The target is a bacterial UspA domain-containing protein.

Target sequence: MYKRIMVPMDGSDLAERVLPHVHSFLEGFRPDSVVFVQVVEPAPVIFDDTAAISSSTSREKMIDYAQKVEEQRKSAAAEYLDGIVHRVKGEGVDLRSEVLVGRVAERLAEYIESQAMDMIIIATHGRSGISRWVRGSIAERVLSSSRVPVLMVRPDTGIKEQ

Starting minibinder sequence: DDDDDEELIVRERDGGEKEYEFQLGDVEVRMSEDPERLEIALAAAAELAAFLRRERRGDDDEEDPEEEIRRSWRKVRRLARRLRR

Co-folded model of the target and the binder:
Amino acid sequence: MYKRIMVPMDGSDLAERVLPHVHSFLEGFRPDSVVFVQVVEPAPVIFDDTAAISSSTSREKMIDYAQKVEEQRKSAAAEYLDGIVHRVKGEGVDLRSEVLVGRVAERLAEYIESQAMDMIIIATHGRSGISRWVRGSIAERVLSSSRVPVLMVRPDTGIKEQ
Amino acid sequence: DDDDDEELIVRERDGGEKEYEFQLGDVEVRMSEDPERLEIALAAAAELAAFLRRERRGDDDEEDPEEEIRRSWRKVRRLARRLRR
């Protein structure tokens, strides 16, 4: 019934604090699948608009370089997420990862809809850390566009509480 | 005082559609009104909240894990009854 869960990751140290909570959740709840998703920005294409020697060959090299940088960013994200998948245990749960390229809010909303995600679990540092894109407009966009529950897990920081 | 970790906010959007926001320990849930998804979201939140409570204690208390789950489920049932009205 509750089959497909998405866990967005942004590459920060917060992932280390999220994983035990996801692991425990998998043991108790037992969804069909969990996908860890990271959105990376595309590499900008840099042109020398003023160069008198700017040629079709130079443009081809710049485009090739931008594509190579983008592939490197995607590969790094894939390695990061693969490491997370290997550390999380979920007997009988399909654990996988996905790297998306583009703007975070747009790509996540599209992925949720196209993959029919049922629930989103997001780790946050309470009122600090990387939760800006998660607590703010992204969470509200997901709620307004898909009605998917968003569970925000705030690990107890204890000493650091304000 | 009582269970300060349990709060419920209901917002009504244009057109009468409701949005729920509630907190169960260190887990906050935001969702649109959907009775089937609400029940499952509450169950997931209860599991996560119970686990976070156990980690914070460091297992020194040796409290019965089933007892902690039942405690969380009492909170879930109260929330569910309030939301189904």

All structures and outcomes described here were computed, and none was measured in an experiment.

## Candidate 1

V29I enlarged a binder strand residue that rested against the target's Leu151. The mutation was predicted to be deleterious. No reliable binding mode emerged, suggesting that this site had little room for an extra carbon.

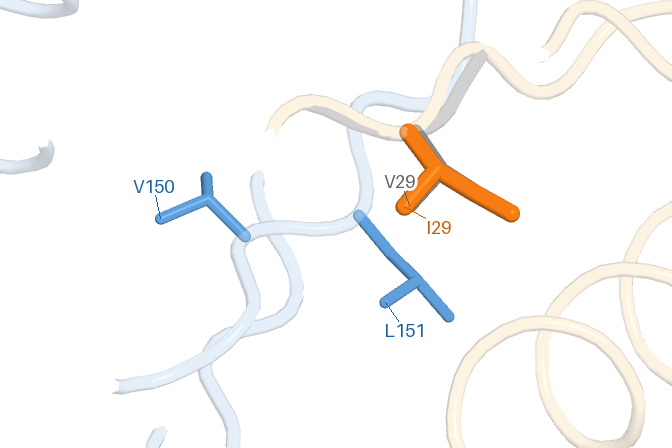
V29I is shown near target Val150 and Leu151, with the old side chain gray, the new one orange and target residues blue. Only one of the repeated predictions is pictured each time, with dashes for its possible hydrogen bonds; the discussion ignores those that don't recur across predictions.

## Candidate 2

I40F replaced a residue in the binder's first helix that touched target Met1, Tyr2 and Phe29. The predicted effect was neutral. The ring kept Phe29 and reached Lys3, Ile5 and Met119, apparently trading one patch for another.

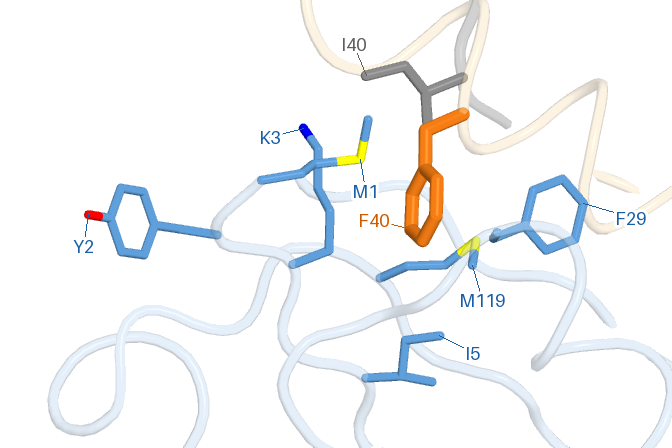
I40F is shown with target Met1, Tyr2, Lys3, Ile5, Phe29 and Met119.

## Candidate 3

R30V+S32P+E55A altered binder contacts with target Leu143, Arg147 and His21, respectively. Together they were predicted to be neutral. Val30 and Pro32 added target Met152 and Val148, while Ala55 nearly lost His21. Position 30 kept its backbone hydrogen bond to target Val150, which may explain its tolerance.

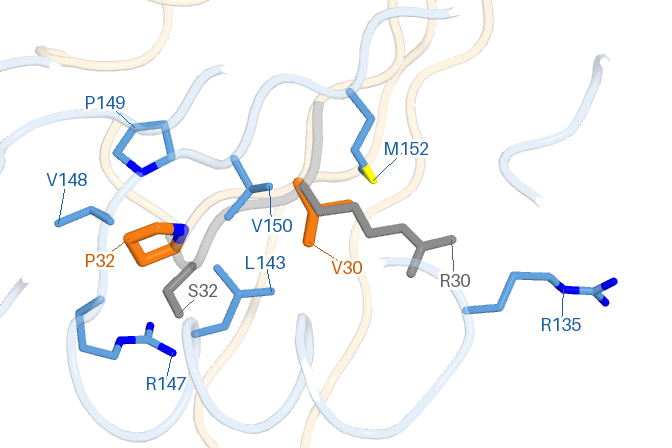
R30V and S32P are shown with target Leu143, Arg147, Val148, Val150 and Met152.

## Candidate 4

S32P+E47R+L52M changed a strand residue beside target Arg147 and helix residues beside target Gly28 and His21. This candidate was predicted to be beneficial and became the running best. On the target, Pro32 added Val148, Arg47 added Phe25 and Phe29, and Met52 added Val153. Broader nonpolar coverage probably helped, although no single mutation could be credited.

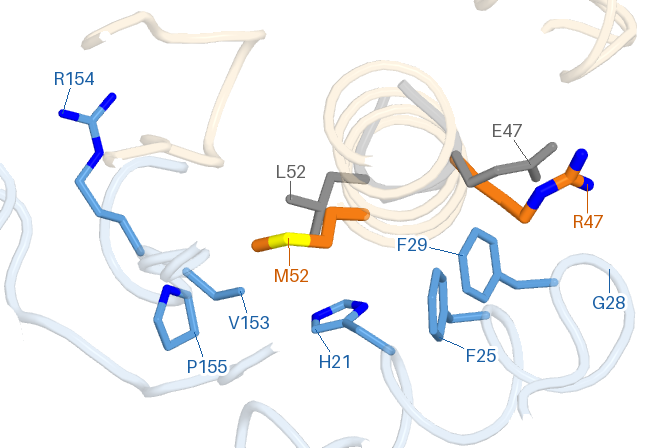
L52M and E47R are shown with target His21, Phe25, Gly28, Phe29 and Val153.

## Candidate 5

In E28T+R37K+L48M, the original residues touched target Met152, Tyr2, and the His21/Phe25/Ile121 cluster, respectively. The prediction was neutral. Thr28 and Lys37 preserved the backbone hydrogen bonds to Met152 and Tyr2, while Met48 exchanged His21 for Val153. The binder's Arg47 lost both target phenylalanines, so gains and losses may have balanced.

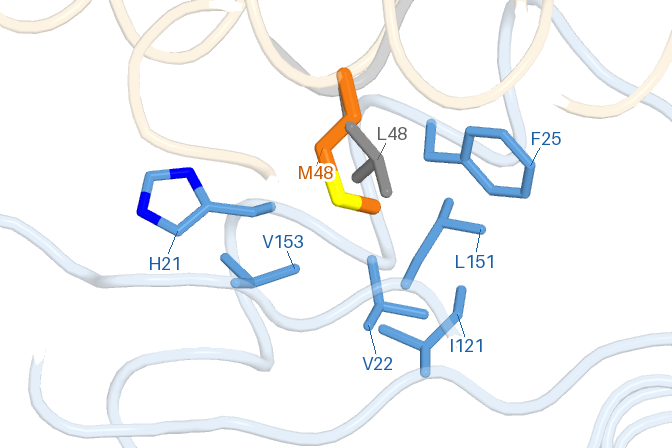
L48M is shown with target His21, Phe25, Ile121 and Val153.

## Candidate 6

E28V+R30L+I40L changed two strand residues paired with target Met152 and Val150, and the helix residue against target Met1, Tyr2 and Phe29. These mutations were also predicted to be neutral. Side-chain contacts thinned at all three positions, but the backbone hydrogen bonds survived and probably mattered more.

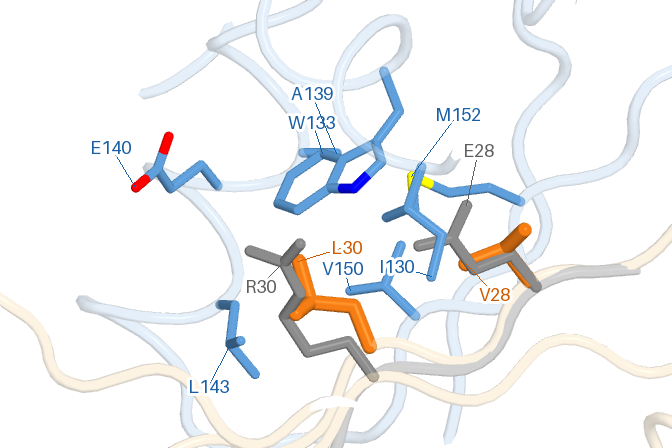
R30L and E28V are shown with target Leu143, Val150 and Met152.

## Candidate 7

A44N+M52T+R56L replaced the alanine nestled against target Phe25, Phe29 and Met119, the methionine against target His21 and Val153, and the arginine beside target Gly158. The combination was predicted to be strongly deleterious. The complex could not be modelled reliably. A polar amide in the hydrophobic site at 44 was a plausible cause, but was not tested alone.

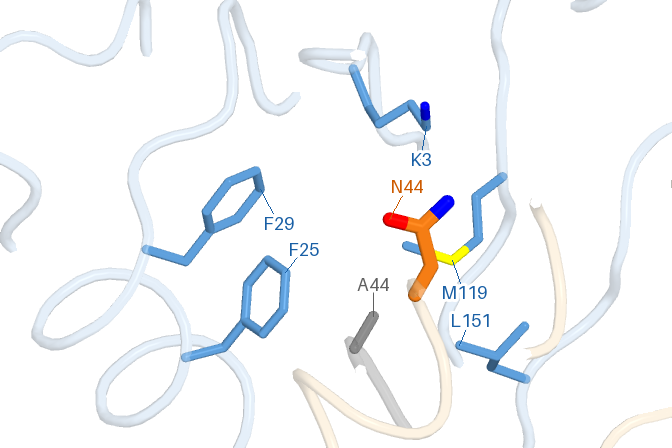
A44N is shown with target Phe25, Phe29 and Met119.

## Candidate 8

V27A+R37K+A44L altered contacts with target Leu151, Tyr2, and the Phe25/Phe29/Met119 patch, respectively. A deleterious effect was predicted. Ala27 only grazed the target, Lys37 held Tyr2, and Leu44 reached Ile121 and Leu151 but lost Phe29. The binder shifted, perhaps because leucine wedged the helix aside or alanine left a gap.

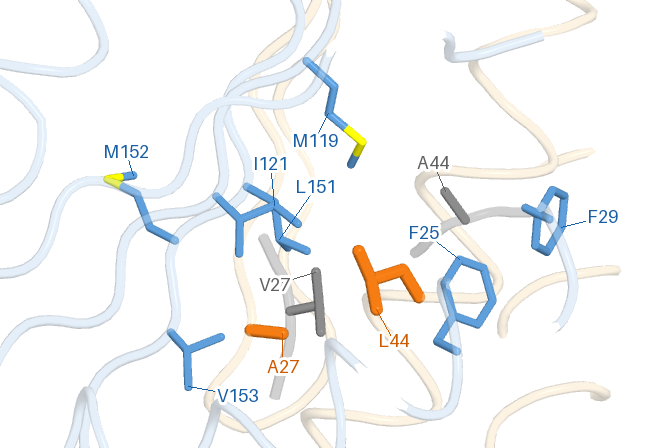
A44L and V27A are shown with target Phe25, Phe29, Met119, Ile121 and Leu151.

## Candidate 9

V27Y+M31F+R47F placed aromatic rings at binder positions touching target Leu151, Pro149, and the Phe25/Gly28/Phe29 patch, respectively. This set was predicted to be strongly deleterious. No dependable docked structure resulted. Crowding between the binder's strand and the target seemed likely, though any of the rings could have been responsible.

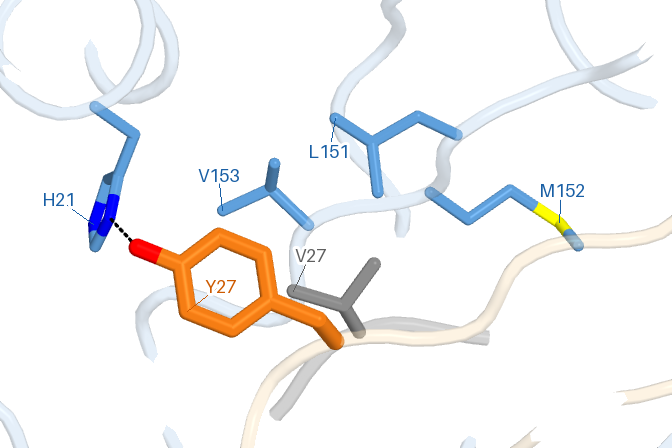
V27Y is shown with target His21, Leu151, Met152 and Val153.

## Candidate 10

L48M alone replaced the helix leucine against target His21, Phe25 and Ile121. It was predicted to be neutral. Methionine kept the same partners, as suited a hydrophobic side chain of similar size.

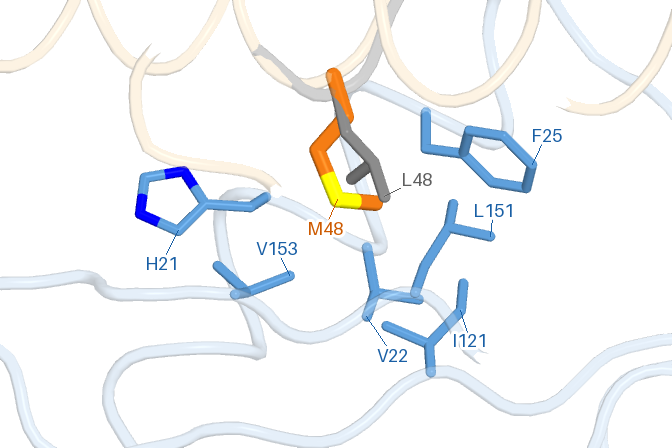
L48M is shown with target His21, Phe25 and Ile121.

## Candidate 11

I40F+F51L+V76A changed the isoleucine against target Met1, Tyr2 and Phe29, the phenylalanine against target Ser24 and Phe25, and a second-helix valine with no lasting target contact. Predicted to be beneficial, this candidate became the running best. Phe40 met target Phe29 and Met119, Leu51 kept its partners, and Ala76 stayed off the interface. The binder's Arg37 regained target Pro149. Since I40F alone had been neutral in the starting design, the gain may have depended on the accompanying or earlier mutations.

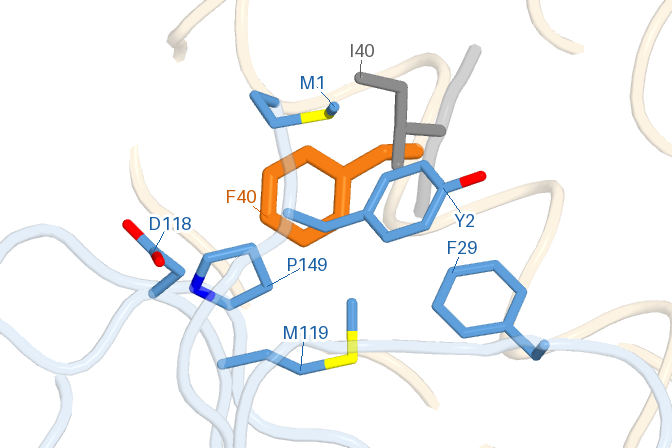
I40F is shown with target Met1, Tyr2, Phe29 and Met119.

## Candidate 12

L48M was tested in the new running best, where Leu48 touched target His21 and Phe25. Again the prediction was neutral. Met48 retained both, suggesting that either side chain could fill this site, although the binder's Leu51 lost Phe25.

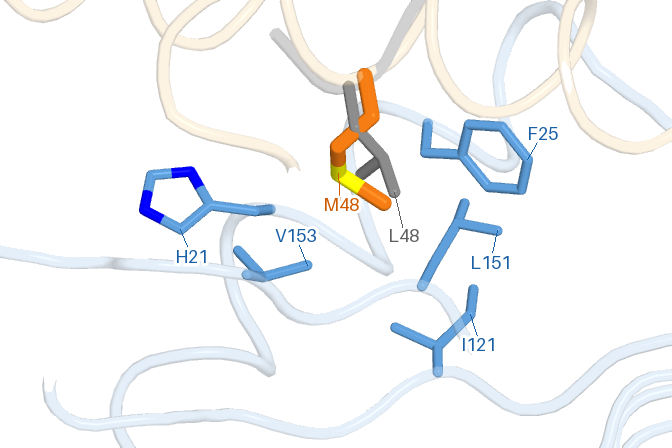
L48M is shown with target His21 and Phe25.

## Candidate 13

E28T removed a strand glutamate that paired with target Met152 and formed a salt bridge with target Arg154. The change was predicted to be neutral. Threonine kept the pairing and hydrogen-bonded to Arg154, so the charge appeared dispensable.

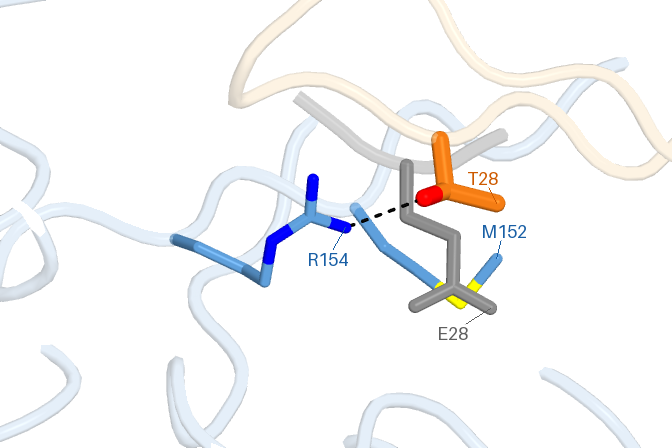
E28T is shown with target Met152 and Arg154.

## Candidate 14

V29N put a polar residue in place of the valine against target Leu151. It was predicted to be strongly deleterious. Asn29 still touched Leu151 and hydrogen-bonded to the backbone of target Val150, but the binder shifted and its Arg30 lost target Leu143. Together with V29I, this implied a need for both valine's size and its hydrophobicity.

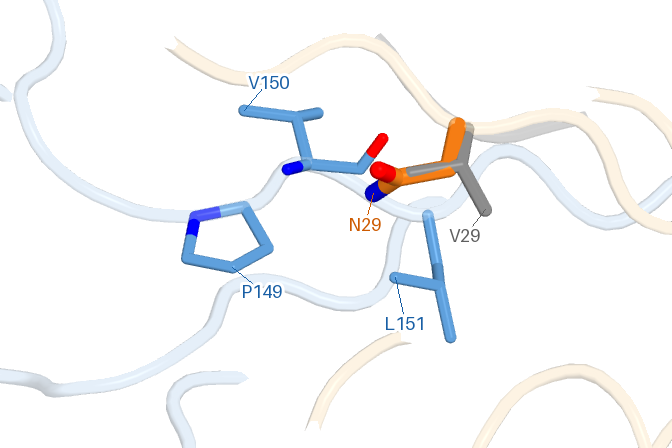
V29N is shown with target Pro149, Val150 and Leu151.

## Candidate 15

Q23D changed a glutamine on the binder's second strand that only brushed target Arg154. The mutation was predicted to be beneficial and was carried into the running best. Asp23 made no persistent target contact, while binder Arg37 gained contact with target Asp118 and binder Leu51 lost target Phe25. These contacts did not clearly explain the gain, though longer-range attraction to Arg154 was possible.

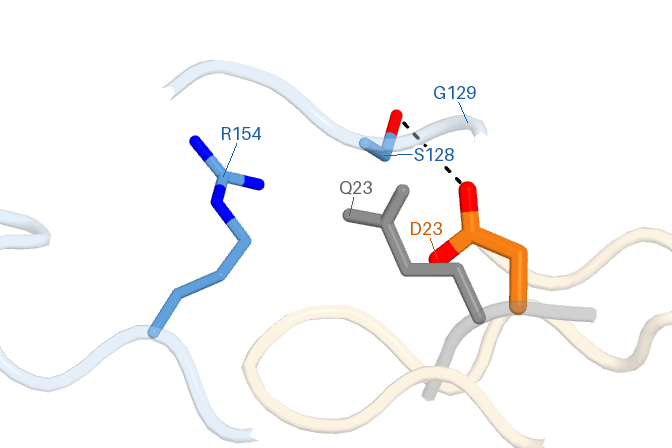
Q23D is shown with target Ser128, Gly129 and Arg154.

## Candidate 16

E17D+R37K+L48M replaced a glutamate grazing target Arg147, an arginine that touched target Pro149 and formed a salt bridge with target Asp118, and the leucine against target His21 and Phe25. The outcome was predicted to be deleterious. Asp17 formed a salt bridge with Arg147, Lys37 lost Asp118, and Met48 exchanged His21 for target Val153. Because L48M alone had been neutral, the other mutations were likelier causes, perhaps through the loss of Asp118.

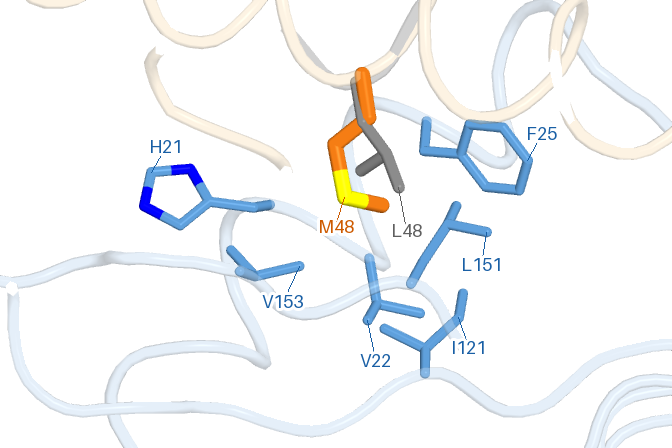
L48M is shown with target His21, Phe25 and Val153.

## The resulting design

Candidate 15 was the overall best, carrying Q23D+S32P+I40F+E47R+F51L+L52M+V76A. It was predicted to be a large improvement on the start, with a confidently modelled interface.

Final sequence: DDDDDEELIVRERDGGEKEYEFDLGDVEVRMPEDPERLEFALAAAARLAALMRRERRGDDDEEDPEEEIRRSWRKARRLARRLRR

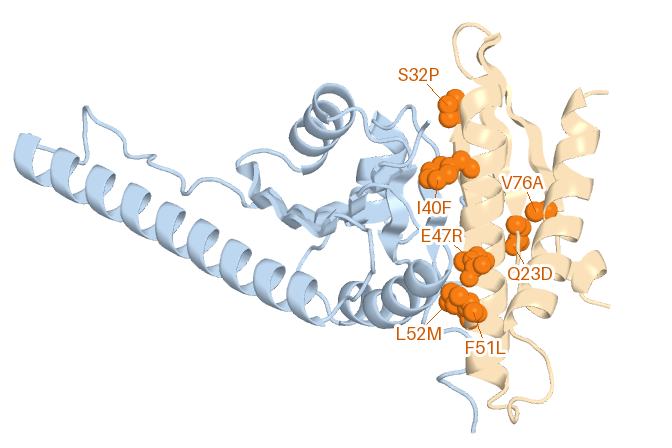
The final complex is shown with the target pale blue, the binder pale orange and side chains differing from the start as orange spheres.

## What the target wants

The predictions favored a binder strand joined by backbone hydrogen bonds from positions 26, 28 and 30 to target Arg154, Met152 and Val150. Side chains at 28 and 30 could vary. Valines at 27 and 29 covered target Leu151, with Met31 and Pro32 beside target Pro149 and Arg147.

On the binder's helix, the predictions favored small Ala44 against target Phe25, Phe29 and Met119, flanked by Phe40 and the long side chain of Arg47. Leucine or methionine at 48, Leu51 and Met52 covered the surface around target His21 and Ser24. Arg37 reached target Asp118, and Asp23 was favored without a direct contact.

The clearest changes to avoid were a larger or polar residue at 29. Enlarging Ala44, resizing Val27 and placing rings at 31 or 47 also appeared unfavorable, although these were seen only in combinations.